Redesigning a nanobody against a U-box domain-containing protein, step by step

The target is a U-box domain-containing protein from Mesangiospermae, a large group of flowering plants, and the sequence shown may be one domain of it.

Target: MVDEALAILAILASHHEGRAAIGQADTIPVLLEVIRTGSPRNRENAAAILWSLCTSNLEQLKIAKDFGAEEALKDLSETGTDRAKRKAGSILELLQQLEVKEDAVSLSSL

Starting nanobody: EVQLVESGGGLVQPGGSLRLSCVGSGRFDRIFFTGWYRQAPGQEPEFLARIFVDGTTKYADSVKGRFTISRDLAKSTVYLQMDYLKPEDTAVYYCNALDVETEKRAWGQGTQVTVSS

Computed backbone of the complex, before any changes:
Amino acid sequence: MVDEALAILAILASHHEGRAAIGQADTIPVLLEVIRTGSPRNRENAAAILWSLCTSNLEQLKIAKDFGAEEALKDLSETGTDRAKRKAGSILELLQQLEVKEDAVSLSSL
Amino acid sequence: EVQLVESGGGLVQPGGSLRLSCVGSGRFDRIFFTGWYRQAPGQEPEFLARIFVDGTTKYADSVKGRFTISRDLAKSTVYLQMDYLKPEDTAVYYCNALDVETEKRAWGQGTQVTVSS
């Protein structure tokens, strides 16, 4: 059941109209619960969906923060599949951008 | 991927103003935010300002009230208006943007700003 719901959400998140519909349904808390407690594949897929929603709408990123995304994604970045870890890191960077404080940016390769 | 070019740097007197431009190319519609940073010799890079895809802005406390970030979407350009410049503002100024497709920041080459009498 969770696997089927994630597959549907992933399809919707790949389209502009689908992303709007997902946002209206308040899917962020559901995705975060899957990130917290799901199978390794489900956690990875939920993080990918979360990335798509958060990068298309800043308000979704703020909602994710309010529902504890930082803690859930920190855990995922340590315990998930390699792809889940990378996605968790990317979303955690987005969350840091909501604050004025910036870290971990290198200019040395310029 | 997106490429960025800064311009507008130069020599300016204390108390003066300067407007930097960051012109994007490539898939600029894939940008979640654009930000400005500066780095003086021997210093760590310092965050200055950021503008998100929805127009929301954030500023470092050190420049709030003196610097203004803005954008012209038709020109794929983000600006940094810098007022009441001080010698301490002397640095190389960089813009960056988060490319949603690559999930990585793209950086410009930098533009020198020198505030000196």
């Amino acid at each position: 059941m969770v696997d089927e719901a994630l597959a549907i959400l992933a399809i919707l998140a790949s389209h502009h109209e689908g992303r709007a519909a997902i946002g209206q349904a308040d899917t962020i808390p559901v995705l975060l619960e899957v990130i917290r407690t799901g199978s390794p594949r489900n956690r990875e897929n939920a993080a990918a969906i979360l990335w798509s929603l958060c990068t298309s709408n800043l308000e979704q990123l703020k909602i994710a923060k309010d529902f504890g995304a930082e803690e859930a994604l920190k855990d995922l970045s340590e315990t998930g599949t390699d792809r889940a870890k990378r996605k968790a890191g990317s979303i955690l960077e987005l969350l840091q951008q909501l604050e004025v404080k910036e870290d971990a940016v290198s200019l040395s390769s310029l | 991927e997106v490429q960025l070019v800064e311009s507008g740097g130069g020599l300016v007197q204390p108390g003066g103003s300067l407007r930097l431009s960051c012109v994007g190319s490539g898939r600029f519609d894939r940008i979640f935010f654009t930000g400005w940073y500066r780095q003086a010799p021997g210093q760590e890079p310092e965050f200055l300002a950021r503008i998100f895809v929805d127009g929301t802005t954030k500023y470092a406390d050190s420049v709030k009230g003196r610097f203004t970030i803005s954008r012209d979407l038709a020109k794929s350009t983000v600006y940094l208006q810098m007022d009441y410049l001080k010698p301490e503002d002397t640095a190389v100024y960089y813009c960056n943007a988060l490319d949603v497709e690559t999930e990585k920041r793209a950086w410009g080459q930098g533009t020198q700003v020198t505030v000196s009498s």

Nobody has made or tested any binder described here; the structures and the binding effects alike are computed predictions.

I hope you don't mind my asking, but do K58N and L98M, written K58->N + L98->M, reduce how well the starting binder holds onto the target?

Result: No, the predicted hold becomes firmer, and this pair becomes the reference. In CDR2, N58 still rests against target V100, as K58 did. In CDR3, L98 only grazed target W51 and L94, while M98 sits against E93 and L94. Methionine's longer, flexible side chain may suit this patch, though the two substitutions were not separated.

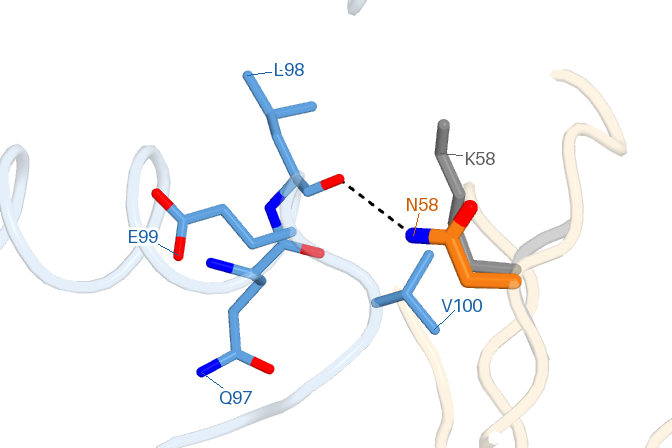
Close-up of K58->N with target residues Q97, L98, E99 and V100; the old side chain is gray, the new one orange and the target blue. These views use one predicted model apiece and draw its polar contacts as dashes; some don't hold up in repeat predictions, and the text doesn't count them.

Good or bad for binding: D54->N + R105->E?

Result: Bad, and by a wide margin in the prediction, so the reference stands. In CDR2, D54 leans on target L58, and N54 hardly reaches it. In CDR3, R105 forms a salt bridge with target E93, and E105 puts a second negative charge beside it. Repulsion there probably hurts, but D54->N may share the blame.

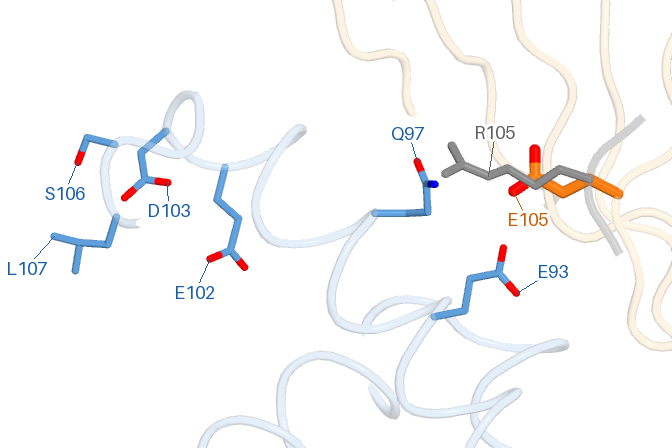
Close-up of R105->E near target residues E93, Q97, E102, D103, S106 and L107.

Relative to the reference, is the F32->Y + F33->V variant a tighter or a looser binder of the target?

Result: Looser, by prediction, and the reference is kept. Both positions are in CDR1. F32 fills a pocket lined by target C54, T55, L58, L61 and L94; Y32 has no lasting contact with the target. V33 touches T55 instead of Q97, and the whole binder shifts. Tyrosine's polar hydroxyl may be unwelcome in so greasy a pocket.

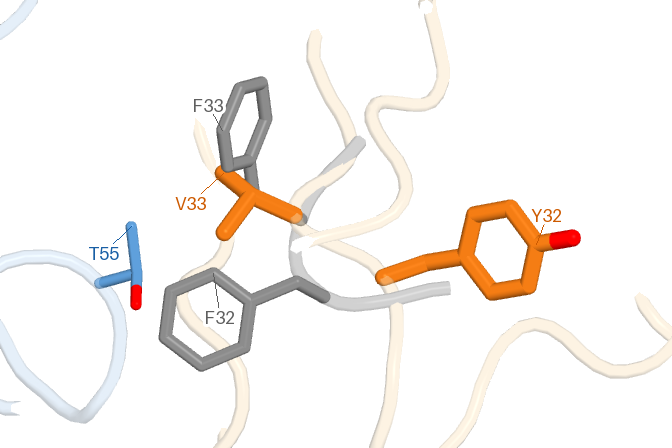
F32->Y and F33->V near target T55, with the old binder laid onto the new pose.

Does R50->N + E103->V strengthen the binding of the binder to the target?

Result: No, predicted binding gets much weaker, and the reference does not change. R50, in CDR2, hydrogen-bonds to the side chain and backbone of target Q97. E103, in CDR3, forms a salt bridge with target K87 and a hydrogen bond with S90. The variant's modelled position is too uncertain to read new contacts from. Valine has no charge to offer K87, which is one likely cost.

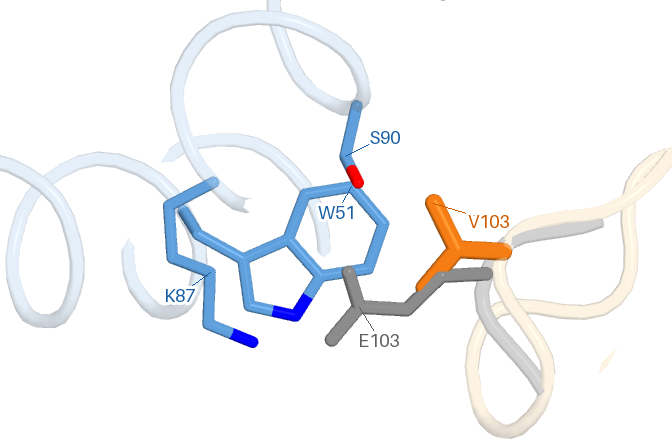
Close-up of E103->V with target residues W51, K87 and S90.

Sort F33->L + D54->M into one of three bins: stronger binder, weaker binder, or no change.

Result: Weaker binder, and far weaker as predicted; the reference carries on. In the reference, F33 lies against target Q97 and D54 against L58. The model gives no trustworthy placement for the variant, so the contacts cannot explain the drop. Leucine does lack phenylalanine's flat aromatic ring, which may matter beside Q97.

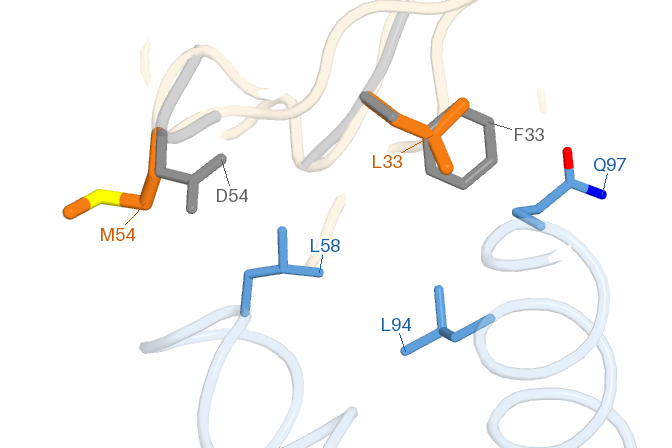
F33->L and D54->M near target residues L58, L94 and Q97, with the variant laid onto the earlier design's pose.

What happens to binding in the R50->N + V53->N variant?

Result: It likely goes up, and this variant becomes the new reference. N50 keeps both hydrogen bonds to target Q97 while dropping arginine's bulk. N53, also in CDR2, lightly touches T55, where V53 had no steady contact. Elsewhere F33 gains L94, Y37 gains a hydrogen bond to Q97 and M98 gains W51, though the E103 side chain lets go of S90. A compact amide seems enough for Q97, and since R50->N also featured in the failed pair with E103->V, suspicion there moves towards the valine.

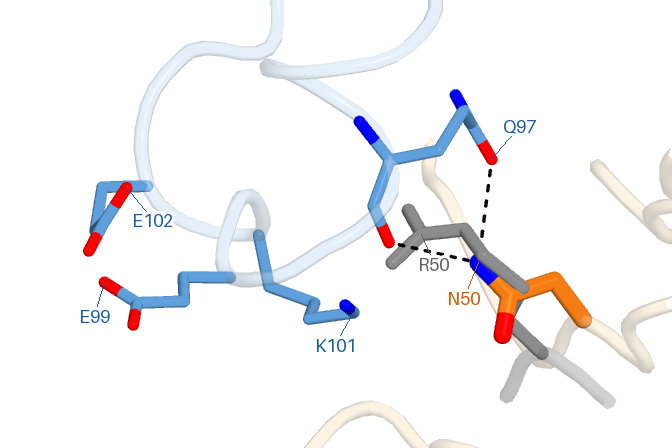
Close-up of R50->N with target residues Q97, E99, K101 and E102.

May I ask whether F32->V + D54->I reduces how well the binder holds onto the target?

Result: Yes, the predicted hold is greatly reduced, and the reference remains. V32 keeps target T55 and L94 but loses C54, L58 and L61. I54 still meets L58, as D54 did. The smaller valine probably leaves the pocket underfilled, although the effect of D54->I was not isolated.

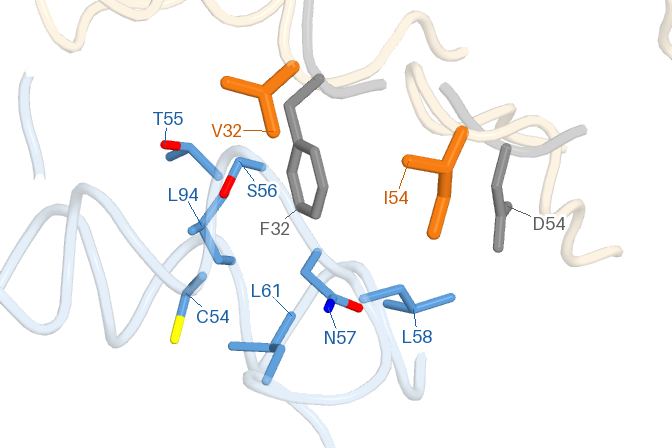
F32->V and D54->I among target residues C54, T55, S56, N57, L58, L61 and L94.

Good or bad for binding: F32->L + F33->R?

Result: Bad, with a large predicted loss, so the reference is retained. Before the change, F32 occupies the pocket and F33 lies against target L94 and Q97. Afterwards the model cannot settle on a placement, so no new contacts can be trusted. Trading two aromatic rings for a leucine and a charged arginine probably suits this mostly greasy area poorly.

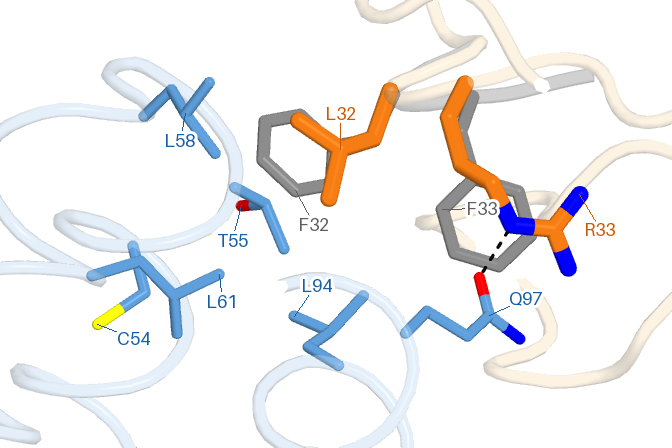
F32->L and F33->R near target residues C54, T55, L58, L61, L94 and Q97.

Compared with the reference, is the F32->N + R105->K variant a tighter or a looser binder?

Result: Looser, and by a large predicted margin; the reference holds its place. K105 keeps the salt bridge with target E93, but N32 has no steady contact at all. The binder shifts, and N50 loses its hydrogen bond to the backbone of Q97. A polar asparagine is a poor match for the pocket, so F32->N is the likelier culprit.

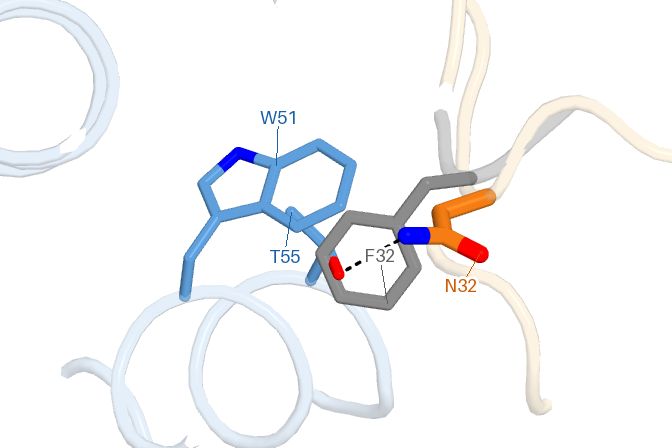
Close-up of F32->N near target residues W51 and T55, with the old binder laid onto the new pose.

Does N50->S + E103->D strengthen the binding of the binder to the target?

Result: No, binding is predicted to be far weaker, and the reference is unchanged. S50 keeps one hydrogen bond to target Q97 but loses the one to its backbone. D103 holds its salt bridge with K87 and its own backbone's hydrogen bond to S90, yet no longer lies against K87. N58 even gains hydrogen bonds to the backbone of Q97 and L98. Both new side chains are shorter, but these contacts do not fully account for so large a drop.

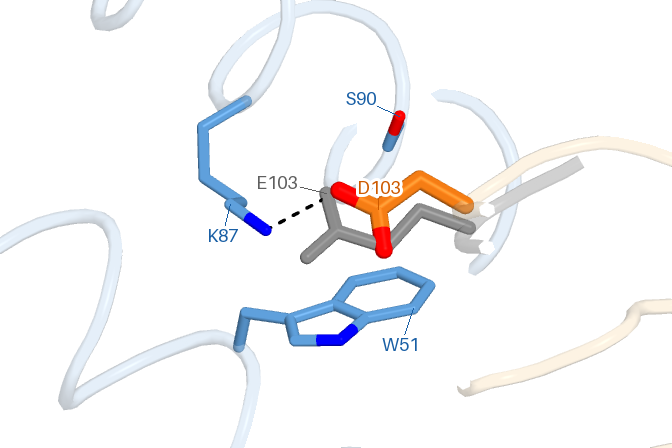
Close-up of E103->D with target residues W51, K87 and S90.

Stronger binder, weaker binder, or no change: where does N58->S + E103->L belong?

Result: Weaker binder, far weaker by prediction, and the reference survives. N58 only brushes target Q97 and L98, whereas E103 pairs with K87 and touches W51. The variant has no reliable modelled placement. Leucine cannot form a salt bridge with K87, a plausible part of the loss, but the share owed to N58->S is unknown.

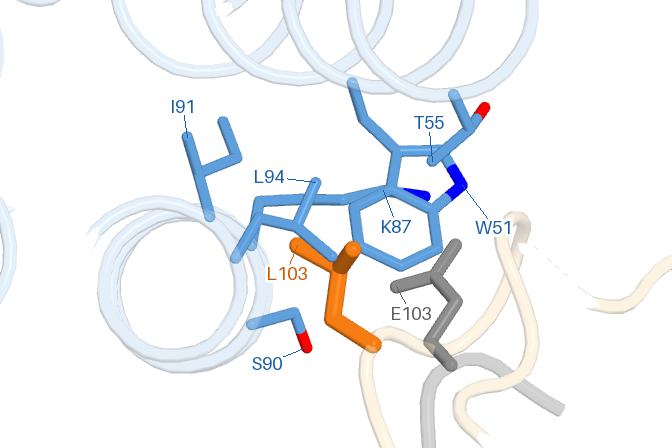
E103->L near target residues W51, T55, K87, S90, I91 and L94, with the variant laid onto the earlier design's pose.

What happens to binding in the F33->W + R105->I variant?

Result: It likely stays put, and the reference is kept. W33 still covers target Q97 but loses L94. I105 rests against E93 without a salt bridge. N50 drops one of its hydrogen bonds to Q97, while the E103 side chain gains one to S90. Tryptophan keeps an aromatic face at position 33, which may help the pair break even.

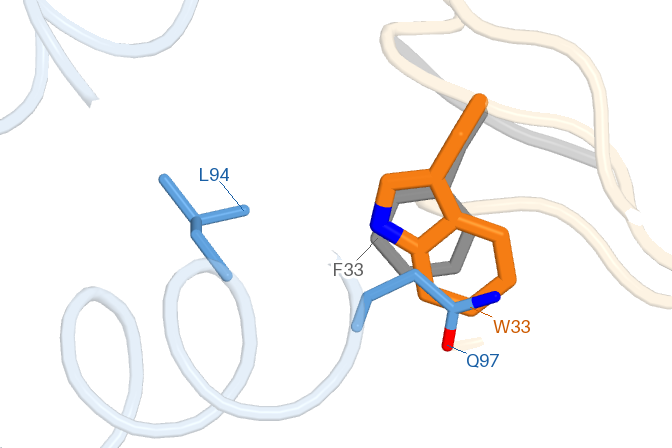
Close-up of F33->W with target residues L94 and Q97.

Would D54->M + N58->W reduce how well the binder holds onto the target, if I may ask?

Result: Yes, the predicted hold falls sharply, and the reference stays. D54 touches target L58, and N58 grazes Q97 and L98. The model finds no dependable position for the variant, so its contacts explain nothing. Tryptophan is far bulkier than asparagine, and crowding at position 58 is a reasonable guess.

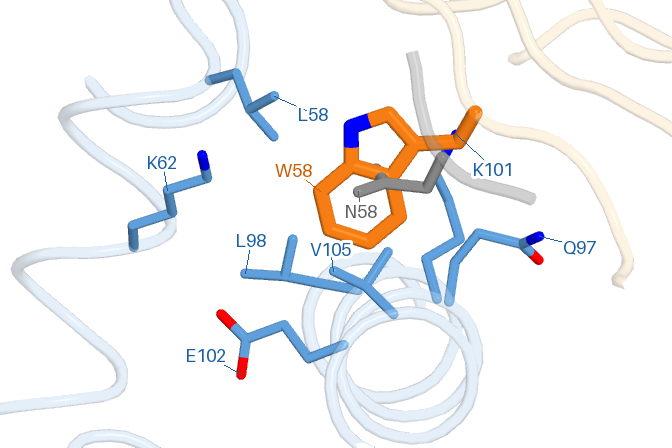
Close-up of N58->W with target residues L58, K62, Q97, L98, K101, E102 and V105.

Good or bad for binding: F33->L + N58->Y?

Result: Bad, with a large predicted loss that leaves the reference in place. Y58 gains contact with target L98 and K101, but L33 keeps only Q97 and loses L94. F32 loses C54, and the hydrogen bonds from Y37 to Q97 and from N50 to the Q97 backbone disappear. The bulk of Y58 may disturb its surroundings, though F33->L could contribute.

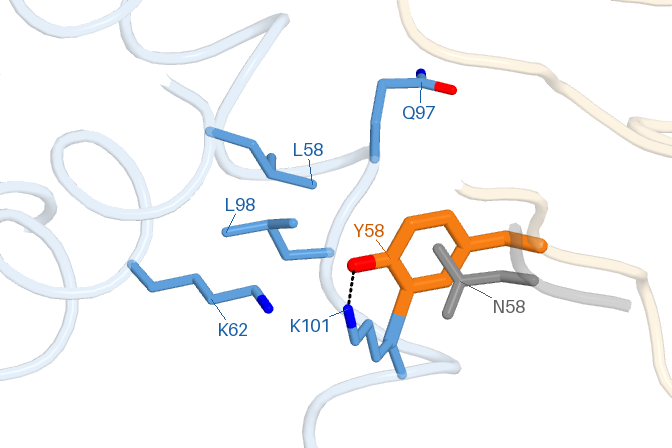
Close-up of N58->Y with target residues L58, K62, Q97, L98 and K101.

Set against the reference, is F33->L + V100->A a tighter or a looser binder of the target?

Result: Looser, by a large predicted margin, so the reference remains. V100, in CDR3, sits against target W51 and T55, and F33 against L94 and Q97. No confident placement emerges for the variant. Both replacements remove greasy surface, the probable common thread, but neither was tried alone.

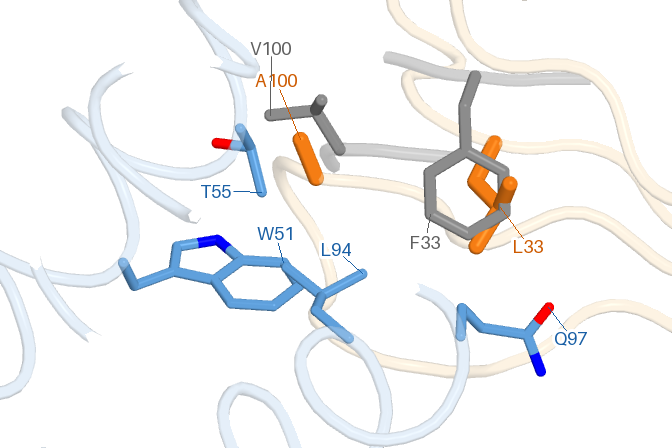
F33->L and V100->A near target residues W51, T55, L94 and Q97.

Does F33->Y + Y59->F strengthen the binding of the binder to the target?

Result: No, predicted binding gets weaker, and the reference is not replaced. Y33 keeps target L94 and Q97 and adds a hydrogen bond to E93. F59, in CDR2, faintly touches V100, where Y59 had no steady contact. Against that, Y94 loses L110 and M98 loses W51. The new hydrogen bond evidently does not make up for the rest, and the contacts do not say which substitution is at fault.

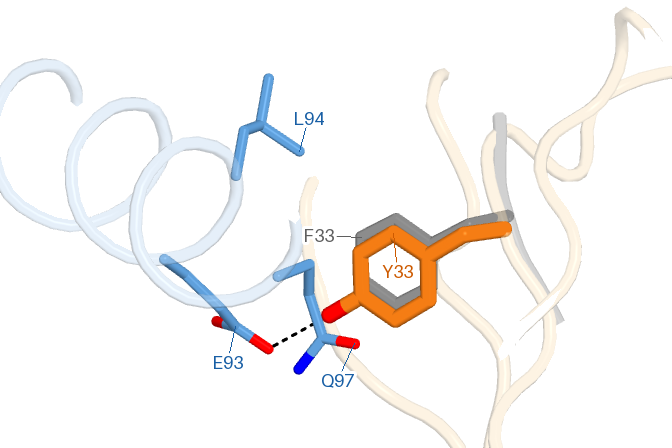
Close-up of F33->Y with target residues E93, L94 and Q97.

Sort Y59->T + R105->Q into one of three bins: stronger binder, weaker binder, or no change.

Result: Stronger binder, by prediction, and this variant becomes the reference. Q105 swaps the salt bridge with target E93 for a hydrogen bond. T59 lightly touches K101, where Y59 had no steady contact. A neutral, polar glutamine appears able to serve E93 without a full charge, though Y59->T may also be helping.

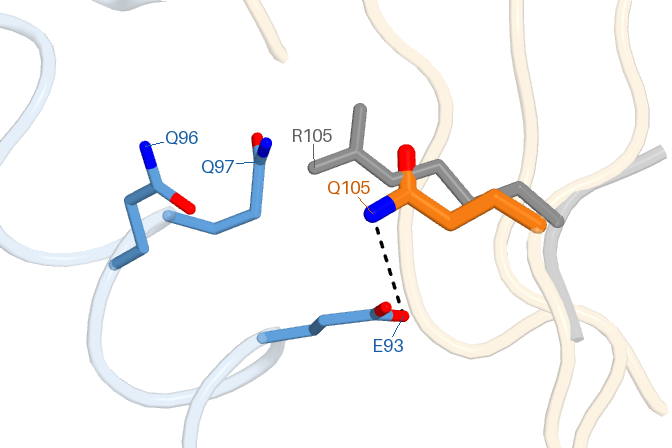
Close-up of R105->Q with target residues E93, Q96 and Q97.

What happens to binding in the F32->I + F33->W variant?

Result: It likely goes down, and a long way; the reference stays. I32 keeps target T55 and L94 but loses C54, L58 and L61. W33 keeps Q97 and loses L94. Isoleucine is greasy but has no aromatic ring, so it probably fills the pocket less well. F33->W was tolerated in an earlier pair, which adds to the suspicion of F32->I.

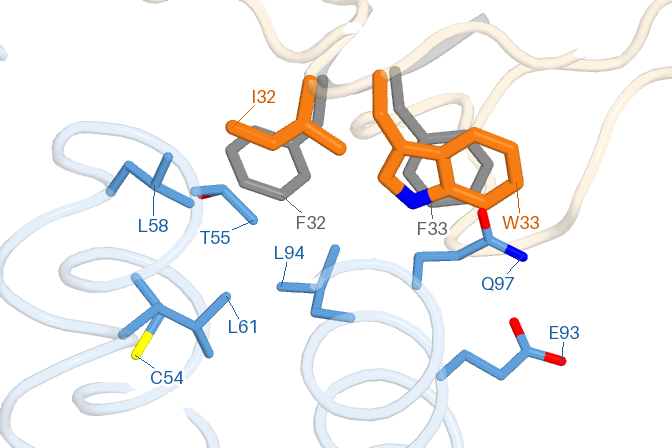
F32->I and F33->W among target residues C54, T55, L58, L61, E93, L94 and Q97.

Forgive the question, but does F33->Y + D54->Y reduce how well the binder holds onto the target?

Result: Yes, the predicted hold is much reduced, and the reference is final. Y33 keeps target Q97 but loses L94. Y54 trades D54's contact with L58 for a hydrogen bond to the backbone of S56. F32 loses C54, and N53 loses its hydrogen bond to the backbone of T55. The large tyrosine at position 54 may be disturbing its neighbors.

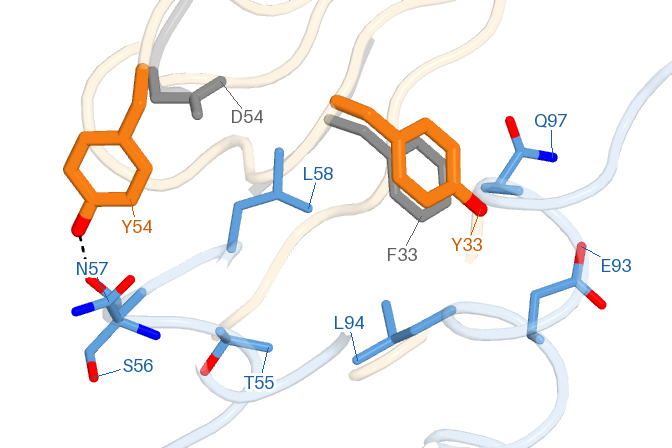
F33->Y and D54->Y among target residues T55, S56, N57, L58, E93, L94 and Q97.

The overall best is therefore the variant that added Y59->T + R105->Q. With K58->N, L98->M, R50->N and V53->N already in place, it is predicted to bind far better than the start.

Final nanobody: EVQLVESGGGLVQPGGSLRLSCVGSGRFDRIFFTGWYRQAPGQEPEFLANIFNDGTTNTADSVKGRFTISRDLAKSTVYLQMDYLKPEDTAVYYCNAMDVETEKQAWGQGTQVTVSS

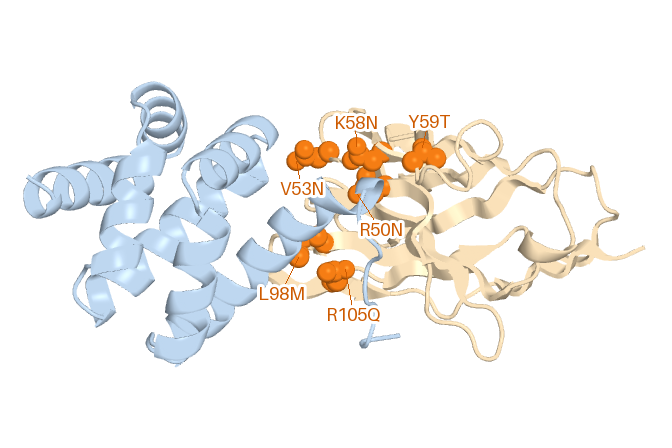
The whole final complex, with the target pale blue, the binder pale orange and the side chains that differ from the start shown as orange spheres.

What does this target want from a binder? The predictions favor a phenylalanine at position 32, set into the pocket formed by target C54, T55, L58, L61 and L94. Tyrosine, asparagine, valine, leucine and isoleucine all appear there in losing pairs. Position 33 favors an aromatic side chain against L94 and Q97: phenylalanine is the safest choice, tryptophan broke even once, and tyrosine, leucine, valine and arginine came only with losses.

Around Q97, a small amide at position 50 looks best, while serine came with a loss. Asparagine also serves at position 58, where serine, tyrosine and tryptophan all accompanied large drops. Aspartate at 54 is worth keeping, since no replacement tried there came out ahead.

In CDR3, the predictions favor greasy side chains at 98 and 100 near W51, and glutamate at 103 for K87 and S90. Even aspartate, which keeps the charge, came with a large loss at 103. Facing E93, glutamine at 105 looks best, and a negative charge is the thing to avoid.

Nearly all of this was learned from paired substitutions, so the verdicts on single positions remain inferences.